Student: Here is the target, a DUF4926 domain-containing protein from Methylobacterium: MSFETMHTLRRDPEVTPLFPELSVVVTLCDTVTDDGLSVAAGSRGTIVEVYAGGEAYEVEFARPVIGNATIRAEALKAA

And here is the starting design, a 66-residue minibinder: NDAILRIVIEMRRFIRPLLRMSEEERRRVPAPPYLAPFRFMSDSELRRTLRRLGDIYEALIEAKQQ

Where do they meet?

Tutor: Binder helices 1 and 4 lie across the target's strands and neighboring loops. The target offers packing surfaces at Leu22, Val24, Thr46, Val48, Ala62 and Ile66, acidic groups such as Glu21, Asp35 and Glu60, and basic ones at Arg44 and Arg63. Every structure and binding effect we discuss is computed, not measured.

Student: Binder Arg12 forms a salt bridge with target Glu60, hydrogen-bonds to the target's Phe61 backbone and touches its Ala62. Binder Asp55 pairs with target Arg63. What's the likely effect of R12M+D55N?

Tutor: Likely a gain in binding, so this becomes the running best. Met12 rests against target Glu60, Asn55 only grazes target Arg63, and binder Leu50 picks up target Ile66. Packing may be worth more here than the two salt bridges, though neither mutation can be credited alone.

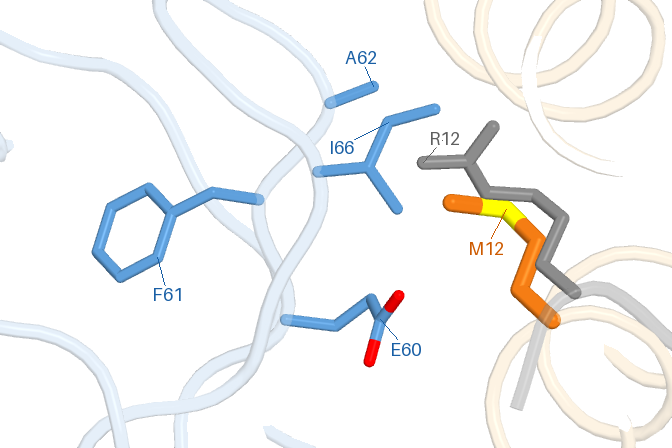
R12M beside target Glu60, Phe61, Ala62 and Ile66, with the old side chain gray, the new one orange and target residues blue. Here and below, any dashes link polar atoms that lie close in one sampled model; the text goes by what most predictions agree on, which may be fewer bonds.

Student: Binder Glu62 forms a salt bridge with target Arg44. Sort E62D into one of three bins: stronger binder, weaker binder, or no change.

Tutor: Stronger binder, by prediction, and it carries forward. Asp62 keeps the bridge, and binder Met12 gains contact with target Ile66. The shorter acid may hold the same pairing with less flexibility to give up.

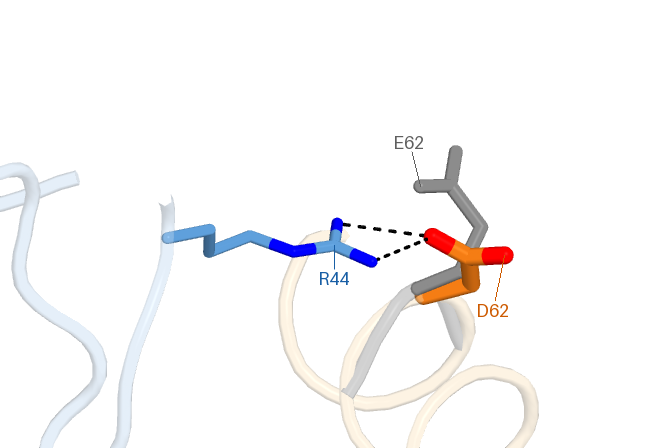
E62D beside target Arg44.

Student: Binder Gln65 touches target Val24 and hydrogen-bonds to target Arg44. Tell me whether Q65Y binds better or worse than the running best.

Tutor: Far worse in the prediction, so Gln65 stays. Tyrosine keeps the Val24 contact but loses the hydrogen bond, and binder Arg6 loses its bridge to target Glu21. The ring probably cannot place a polar group where the amide does.

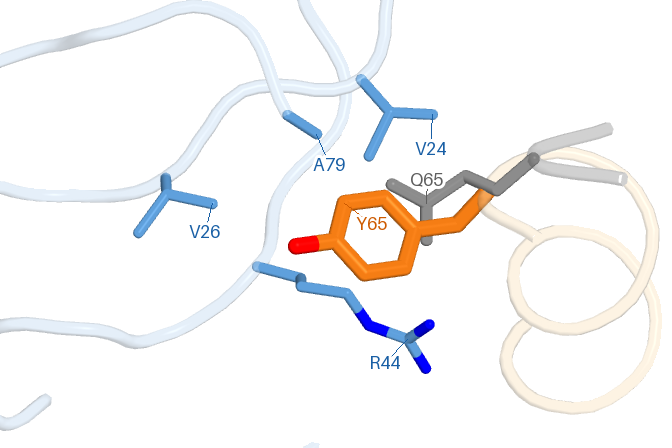
Q65Y with target Val24, Val26, Arg44 and Ala79.

Student: Binder Arg13 lies against target Asn68. What's the likely effect of R13A?

Tutor: Likely a large loss in binding, and it is dropped. The variant has no reliable placement on the target, so its contacts cannot be read. Arginine's reach, or its charge near the target's acids, may matter.

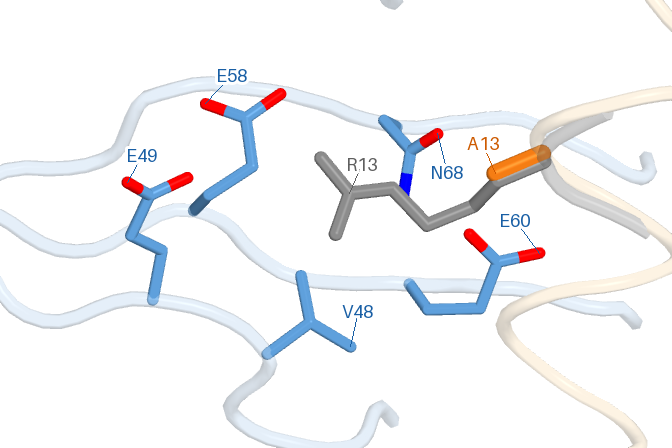
R13A laid onto the earlier design's pose, near target Val48, Glu49, Glu60 and Asn68.

Student: With that same Arg13 against target Asn68, which bin takes R13F: stronger, weaker or unchanged?

Tutor: Weaker, as modelled, so Arg13 remains. Phe13 still touches Asn68, while binder Arg20 loses contact with target Asp35. Bulk seems to replace part of what arginine supplies, but not all.

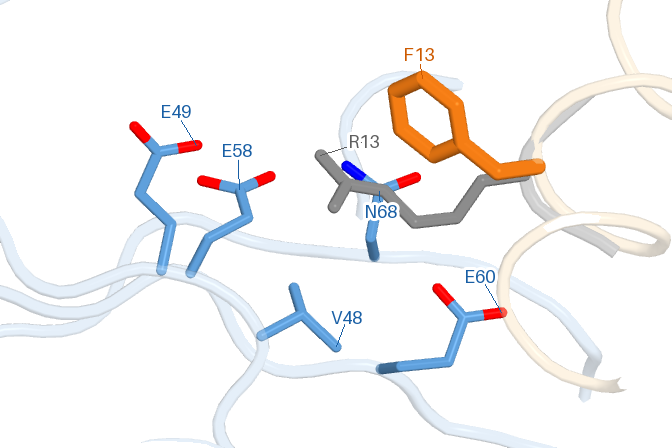
R13F near target Val48, Glu49, Glu60 and Asn68.

Student: Binder Tyr57 packs against target Thr46, Glu60 and Ala62, hydrogen-bonding to that threonine and to the Thr46 and Glu60 backbones. Binder Glu58 pairs with target Arg44 and touches target Ala62 and Arg63. Does Y57H+E58M bind better or worse?

Tutor: Better, as computed, and both are kept. His57 retains the bond to the Thr46 side chain and the Glu60 and Ala62 packing. Met58 covers Ala62 and Arg63 without a salt bridge. Binder Lys64 gains a hydrogen bond to the target's Leu22 backbone, while helix 1 sheds some packing. Together, the smaller ring and uncharged chain may seat helix 4 more comfortably.

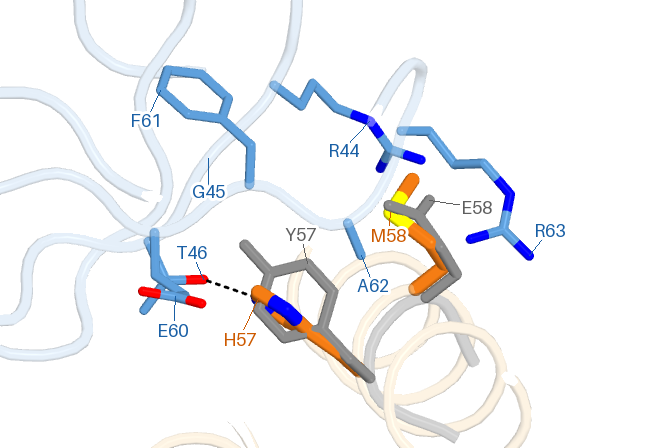
Y57H+E58M with target Arg44, Thr46, Glu60, Ala62 and Arg63.

Student: Binder Arg51 just brushes target Ile66, and binder Gly54 scarcely reaches target Ala62, Arg63 and Ile66. What's the likely effect of R51L+G54Y?

Tutor: Likely a large loss in binding, so neither is kept. Leu51 makes no lasting contact. Tyr54 packs against those target residues and hydrogen-bonds to the Ala62 backbone, yet binder Arg16 loses its bridges to target Asp34 and Asp35, and binder Met12 leaves Ile66. The ring may make its contacts by displacing others.

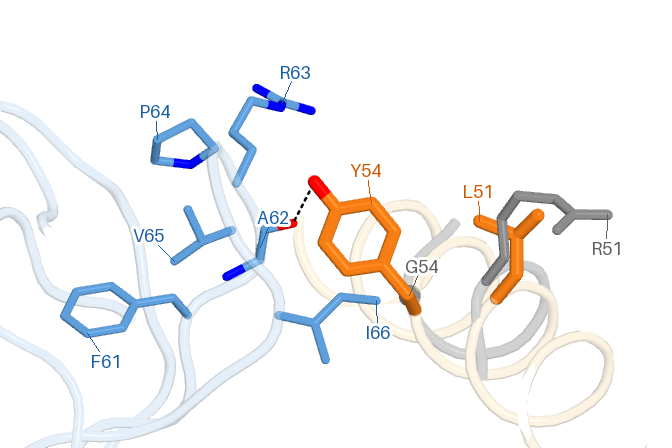
R51L+G54Y near target Ala62, Arg63 and Ile66.

Student: Those two positions start as before, binder Arg20 pairs with target Asp35, and binder Glu24, in helix 2, has no steady partner. Sort R20K+E24A+R51E+G54A: stronger, weaker or unchanged?

Tutor: Predicted stronger, making it the running best. Lys20 keeps the Asp35 bridge and Ala24 stays unengaged. Glu51 gains a salt bridge and a backbone hydrogen bond with target Arg63, while Ala54 nestles against target Ala62 and Ile66. Binder Met12 loses Ile66, and binder Arg16 loses target Asp34. Matched charge and a small filler plausibly outweigh that, but no mutation is isolated.

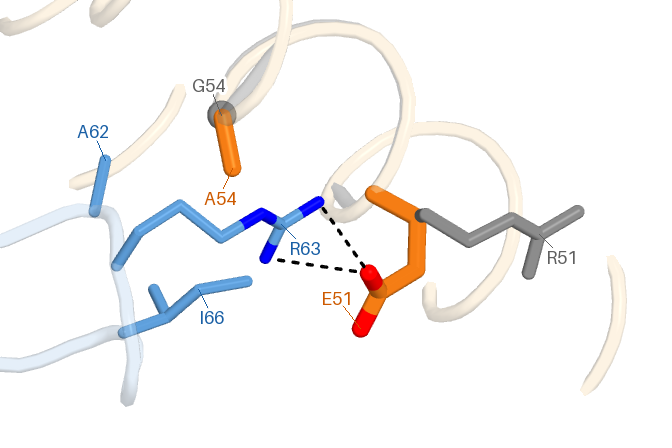
R51E+G54A near target Ala62, Arg63 and Ile66.

Student: Binder Leu50 touches target Ile66. Does L50V leave binding better or worse?

Tutor: Better, in the model, and it is adopted. Val50 still touches Ile66, and binder Met12 returns there from target Ala62. Binder Arg16 regains target Asp34, while it and binder Arg13 let go of target Glu60. A shorter side chain may leave its neighbors room to settle around Ile66.

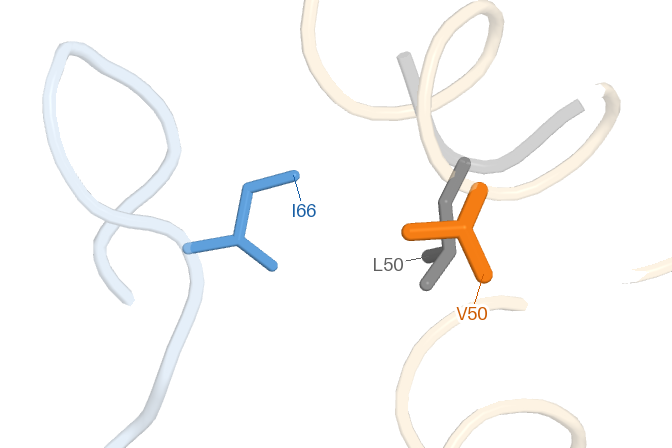
L50V beside target Ile66.

Student: Binder Ile9 sits on target Thr46, Val48 and Glu60. What's the likely effect of I9T?

Tutor: Likely a large loss in binding, so Ile9 stays. No dependable bound arrangement emerges. Threonine is also branched, but smaller and polar, which suggests that this patch of strand needs a substantial hydrophobic partner.

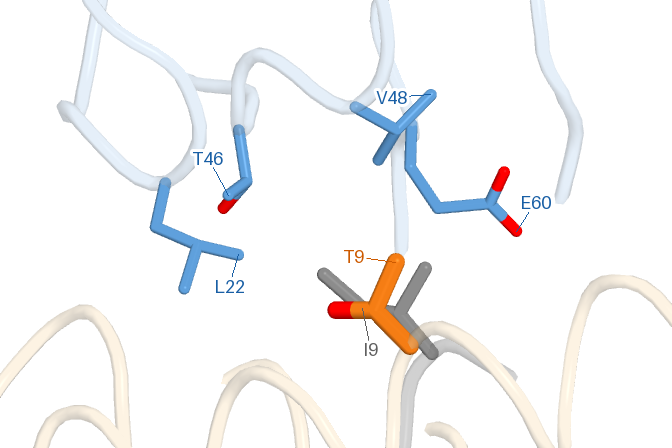
I9T laid onto the earlier design's pose, with target Leu22, Thr46, Val48 and Glu60.

Student: Binder Ile61 rests on target Val24 and Arg44. Is I61W a stronger binder, a weaker one, or no change?

Tutor: Much weaker, by prediction, and it is set aside. Trp61 keeps those contacts, adds target Gly45, Phe61 and Ala62, and hydrogen-bonds to target Thr46. However, binder Arg6 loses target Glu21, and binder Arg16 trades target Asp34 and Ile66 for Asn68. The bulky ring may shift helix 1 away from its partners.

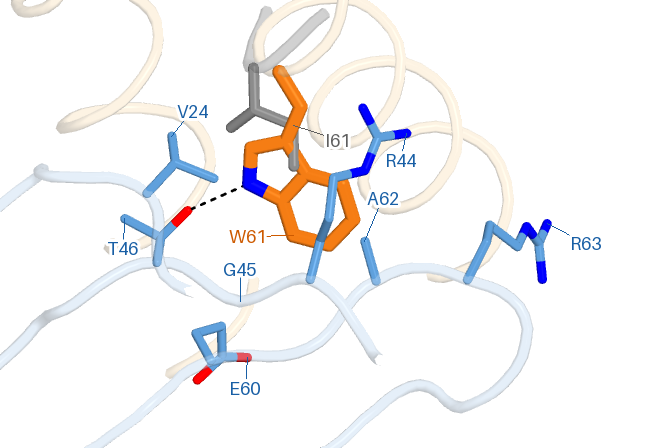
I61W with target Val24, Arg44, Gly45, Thr46 and Ala62.

Student: Binder Arg16 bridges target Asp34 and Asp35 and touches target Ile66, while binder Gln65 hydrogen-bonds to target Arg44. Tell me whether R16K+Q65L binds better or worse.

Tutor: Worse, as computed, so the running best stands. Lys16 merely skims target Gly67 and Asn68. Leu65 packs against target Val24, Arg44 and Ala79 but offers no side-chain hydrogen bond. Lysine may be unable to span both acids as arginine's broad tip does, though either mutation could be responsible.

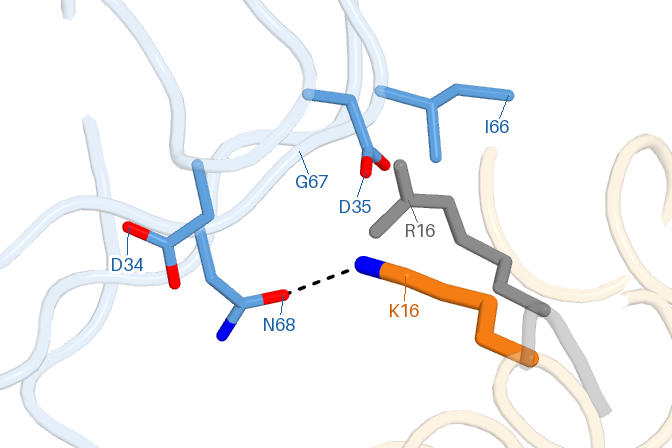
R16K near target Asp34, Asp35, Ile66, Gly67 and Asn68.

Student: Binder Asn55 now hydrogen-bonds to target Arg63. Binder His57 bonds to target Thr46 and touches target Glu60 and Ala62. What's the likely effect of restoring the starting residues with N55D+H57Y?

Tutor: Likely a loss in binding, so Asn55 and His57 stay. Asp55 recovers its Arg63 salt bridge and Tyr57 its backbone hydrogen bonds. Meanwhile binder Met12 and Arg13 move from target Ile66, Val48 and Glu49 toward target Glu60 and Asn68. The local contacts don't explain the loss; that rearrangement might.

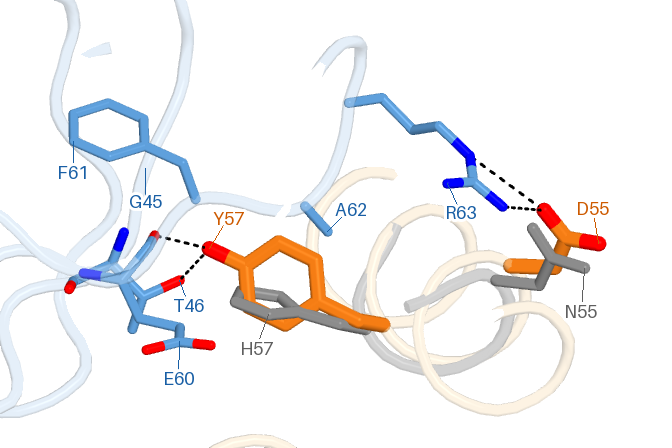
N55D+H57Y with target Thr46, Glu60, Ala62 and Arg63.

Student: Binder Arg6 pairs with target Glu21 and lies on target Leu22, and binder Asp62 pairs with target Arg44. Which bin takes R6L+D62Y: stronger, weaker or unchanged?

Tutor: Predicted much weaker, and it is discarded. Leu6 hardly reaches Leu22, and Tyr62 finds no stable partner. Removing a salt bridge from each helix is the probable cost, in unknown shares.

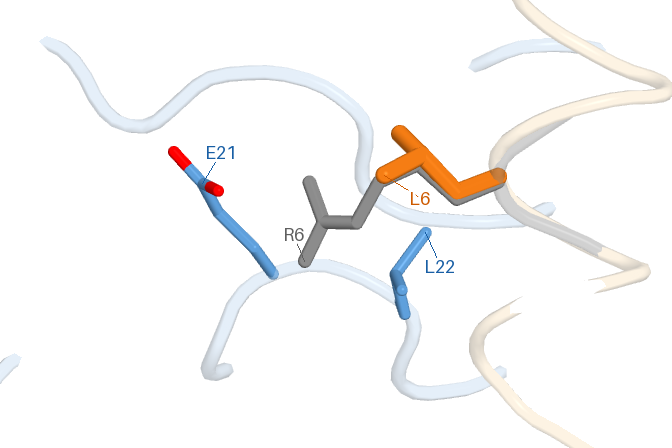
R6L beside target Glu21 and Leu22.

Student: Binder Glu51 holds target Arg63 through a salt bridge and a backbone hydrogen bond. Does E51D bind better or worse?

Tutor: Neither; predicted binding looks about equal, and Glu51 stays. Asp51 makes both interactions, so the flexible arginine apparently accommodates either length of acid.

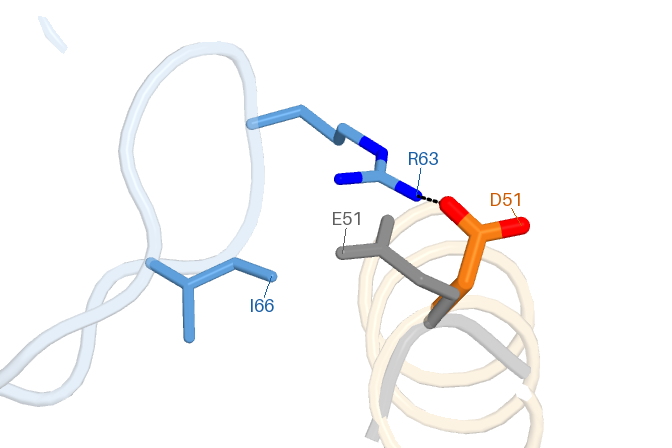
E51D near target Arg63 and Ile66.

Student: Binder Glu51 and Asp62 pair with target Arg63 and Arg44, respectively. What's the likely effect of E51N+D62P?

Tutor: Likely a large loss in binding, so both acids remain. The variant cannot be placed with confidence. It removes two charges facing arginines, and proline may also distort helix 4, but these effects cannot be separated.

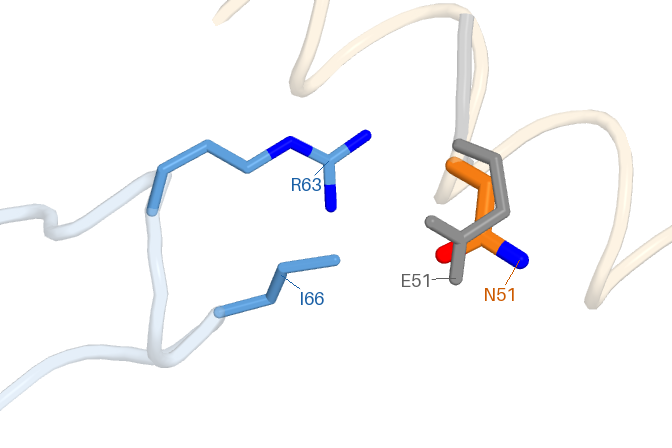
E51N near target Arg63 and Ile66.

Student: Binder Asn55 hydrogen-bonds to target Arg63, and binder Met58 covers target Ala62 and Arg63. Sort N55R+M58E: stronger, weaker or no change?

Tutor: Much weaker, as modelled, and neither carries forward. Glu58 keeps the packing and adds a bridge to Arg63, but Arg55 has no consistent contact. Binder Arg16 swaps target Asp34 and Asp35 for target Glu60, Gly67 and Asn68, and binder Ile9 loses Glu60. Repulsion between Arg55 and target Arg63 may contribute, as may the shifted helix 1 contacts.

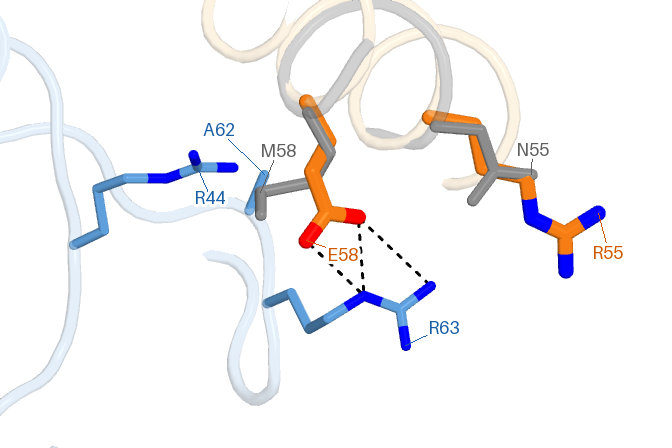
N55R+M58E with target Arg44, Ala62 and Arg63.

Student: Binder His57 hydrogen-bonds to target Thr46 and sits against target Glu60 and Ala62. Tell me whether H57R binds better or worse than the running best.

Tutor: Far worse, by prediction, so His57 is retained. There is no trustworthy pose to inspect. Despite the nearby acid, this spot may suit a ring, such as histidine or tyrosine, more than a long charged chain.

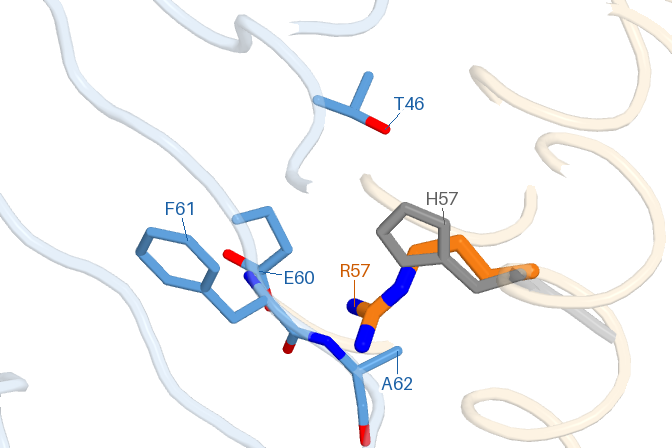
H57R laid onto the earlier design's pose, with target Thr46, Glu60, Phe61 and Ala62.

Student: Which design comes out best overall?

Tutor: The one carrying R12M+R20K+E24A+L50V+R51E+G54A+D55N+Y57H+E58M+E62D. It has a confidently modelled interface and is predicted to bind far better than the start. Its sequence is: NDAILRIVIEMMRFIRPLLKMSEAERRRVPAPPYLAPFRFMSDSELRRTVERLANIHMALIDAKQQ

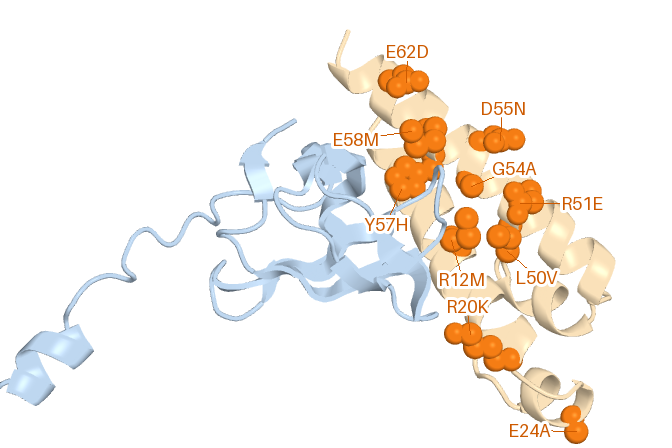
The final complex, with the target pale blue, the binder pale orange and side chains that differ from the start as orange spheres.

Student: So what does this target want from a binder?

Tutor: On binder helix 1, the predictions favor hydrophobic Ile9 over target Thr46 and Val48, and long, positive Arg13 by target Val48 and Glu49. Combined mutations also support Met12 by target Ile66, Arg6 facing target Glu21, and Arg16 facing target Asp34 and Asp35.

On helix 4, they favor modestly sized packing groups: Val50 and Ala54 by target Ile66, Met58 over target Ala62, and Ile61 on target Val24. His57 supplies a hydrogen bond to target Thr46. Target Arg44 is best served by Asp62 and Gln65, and target Arg63 by Asn55 and either acid at binder position 51. The support for Ala54, Asn55 and Met58, and for histidine over tyrosine, comes only from combined mutations.

The predictions disfavor large aromatics at binder positions 61 and 65, and probably 54, along with arginine at 57, smaller residues at 9 or 13, and stripping the charges at 6, 51 and 62. Above all, they favor side chains that fit without disturbing the rest of the interface, since extra contacts at one position often come with losses on the other helix.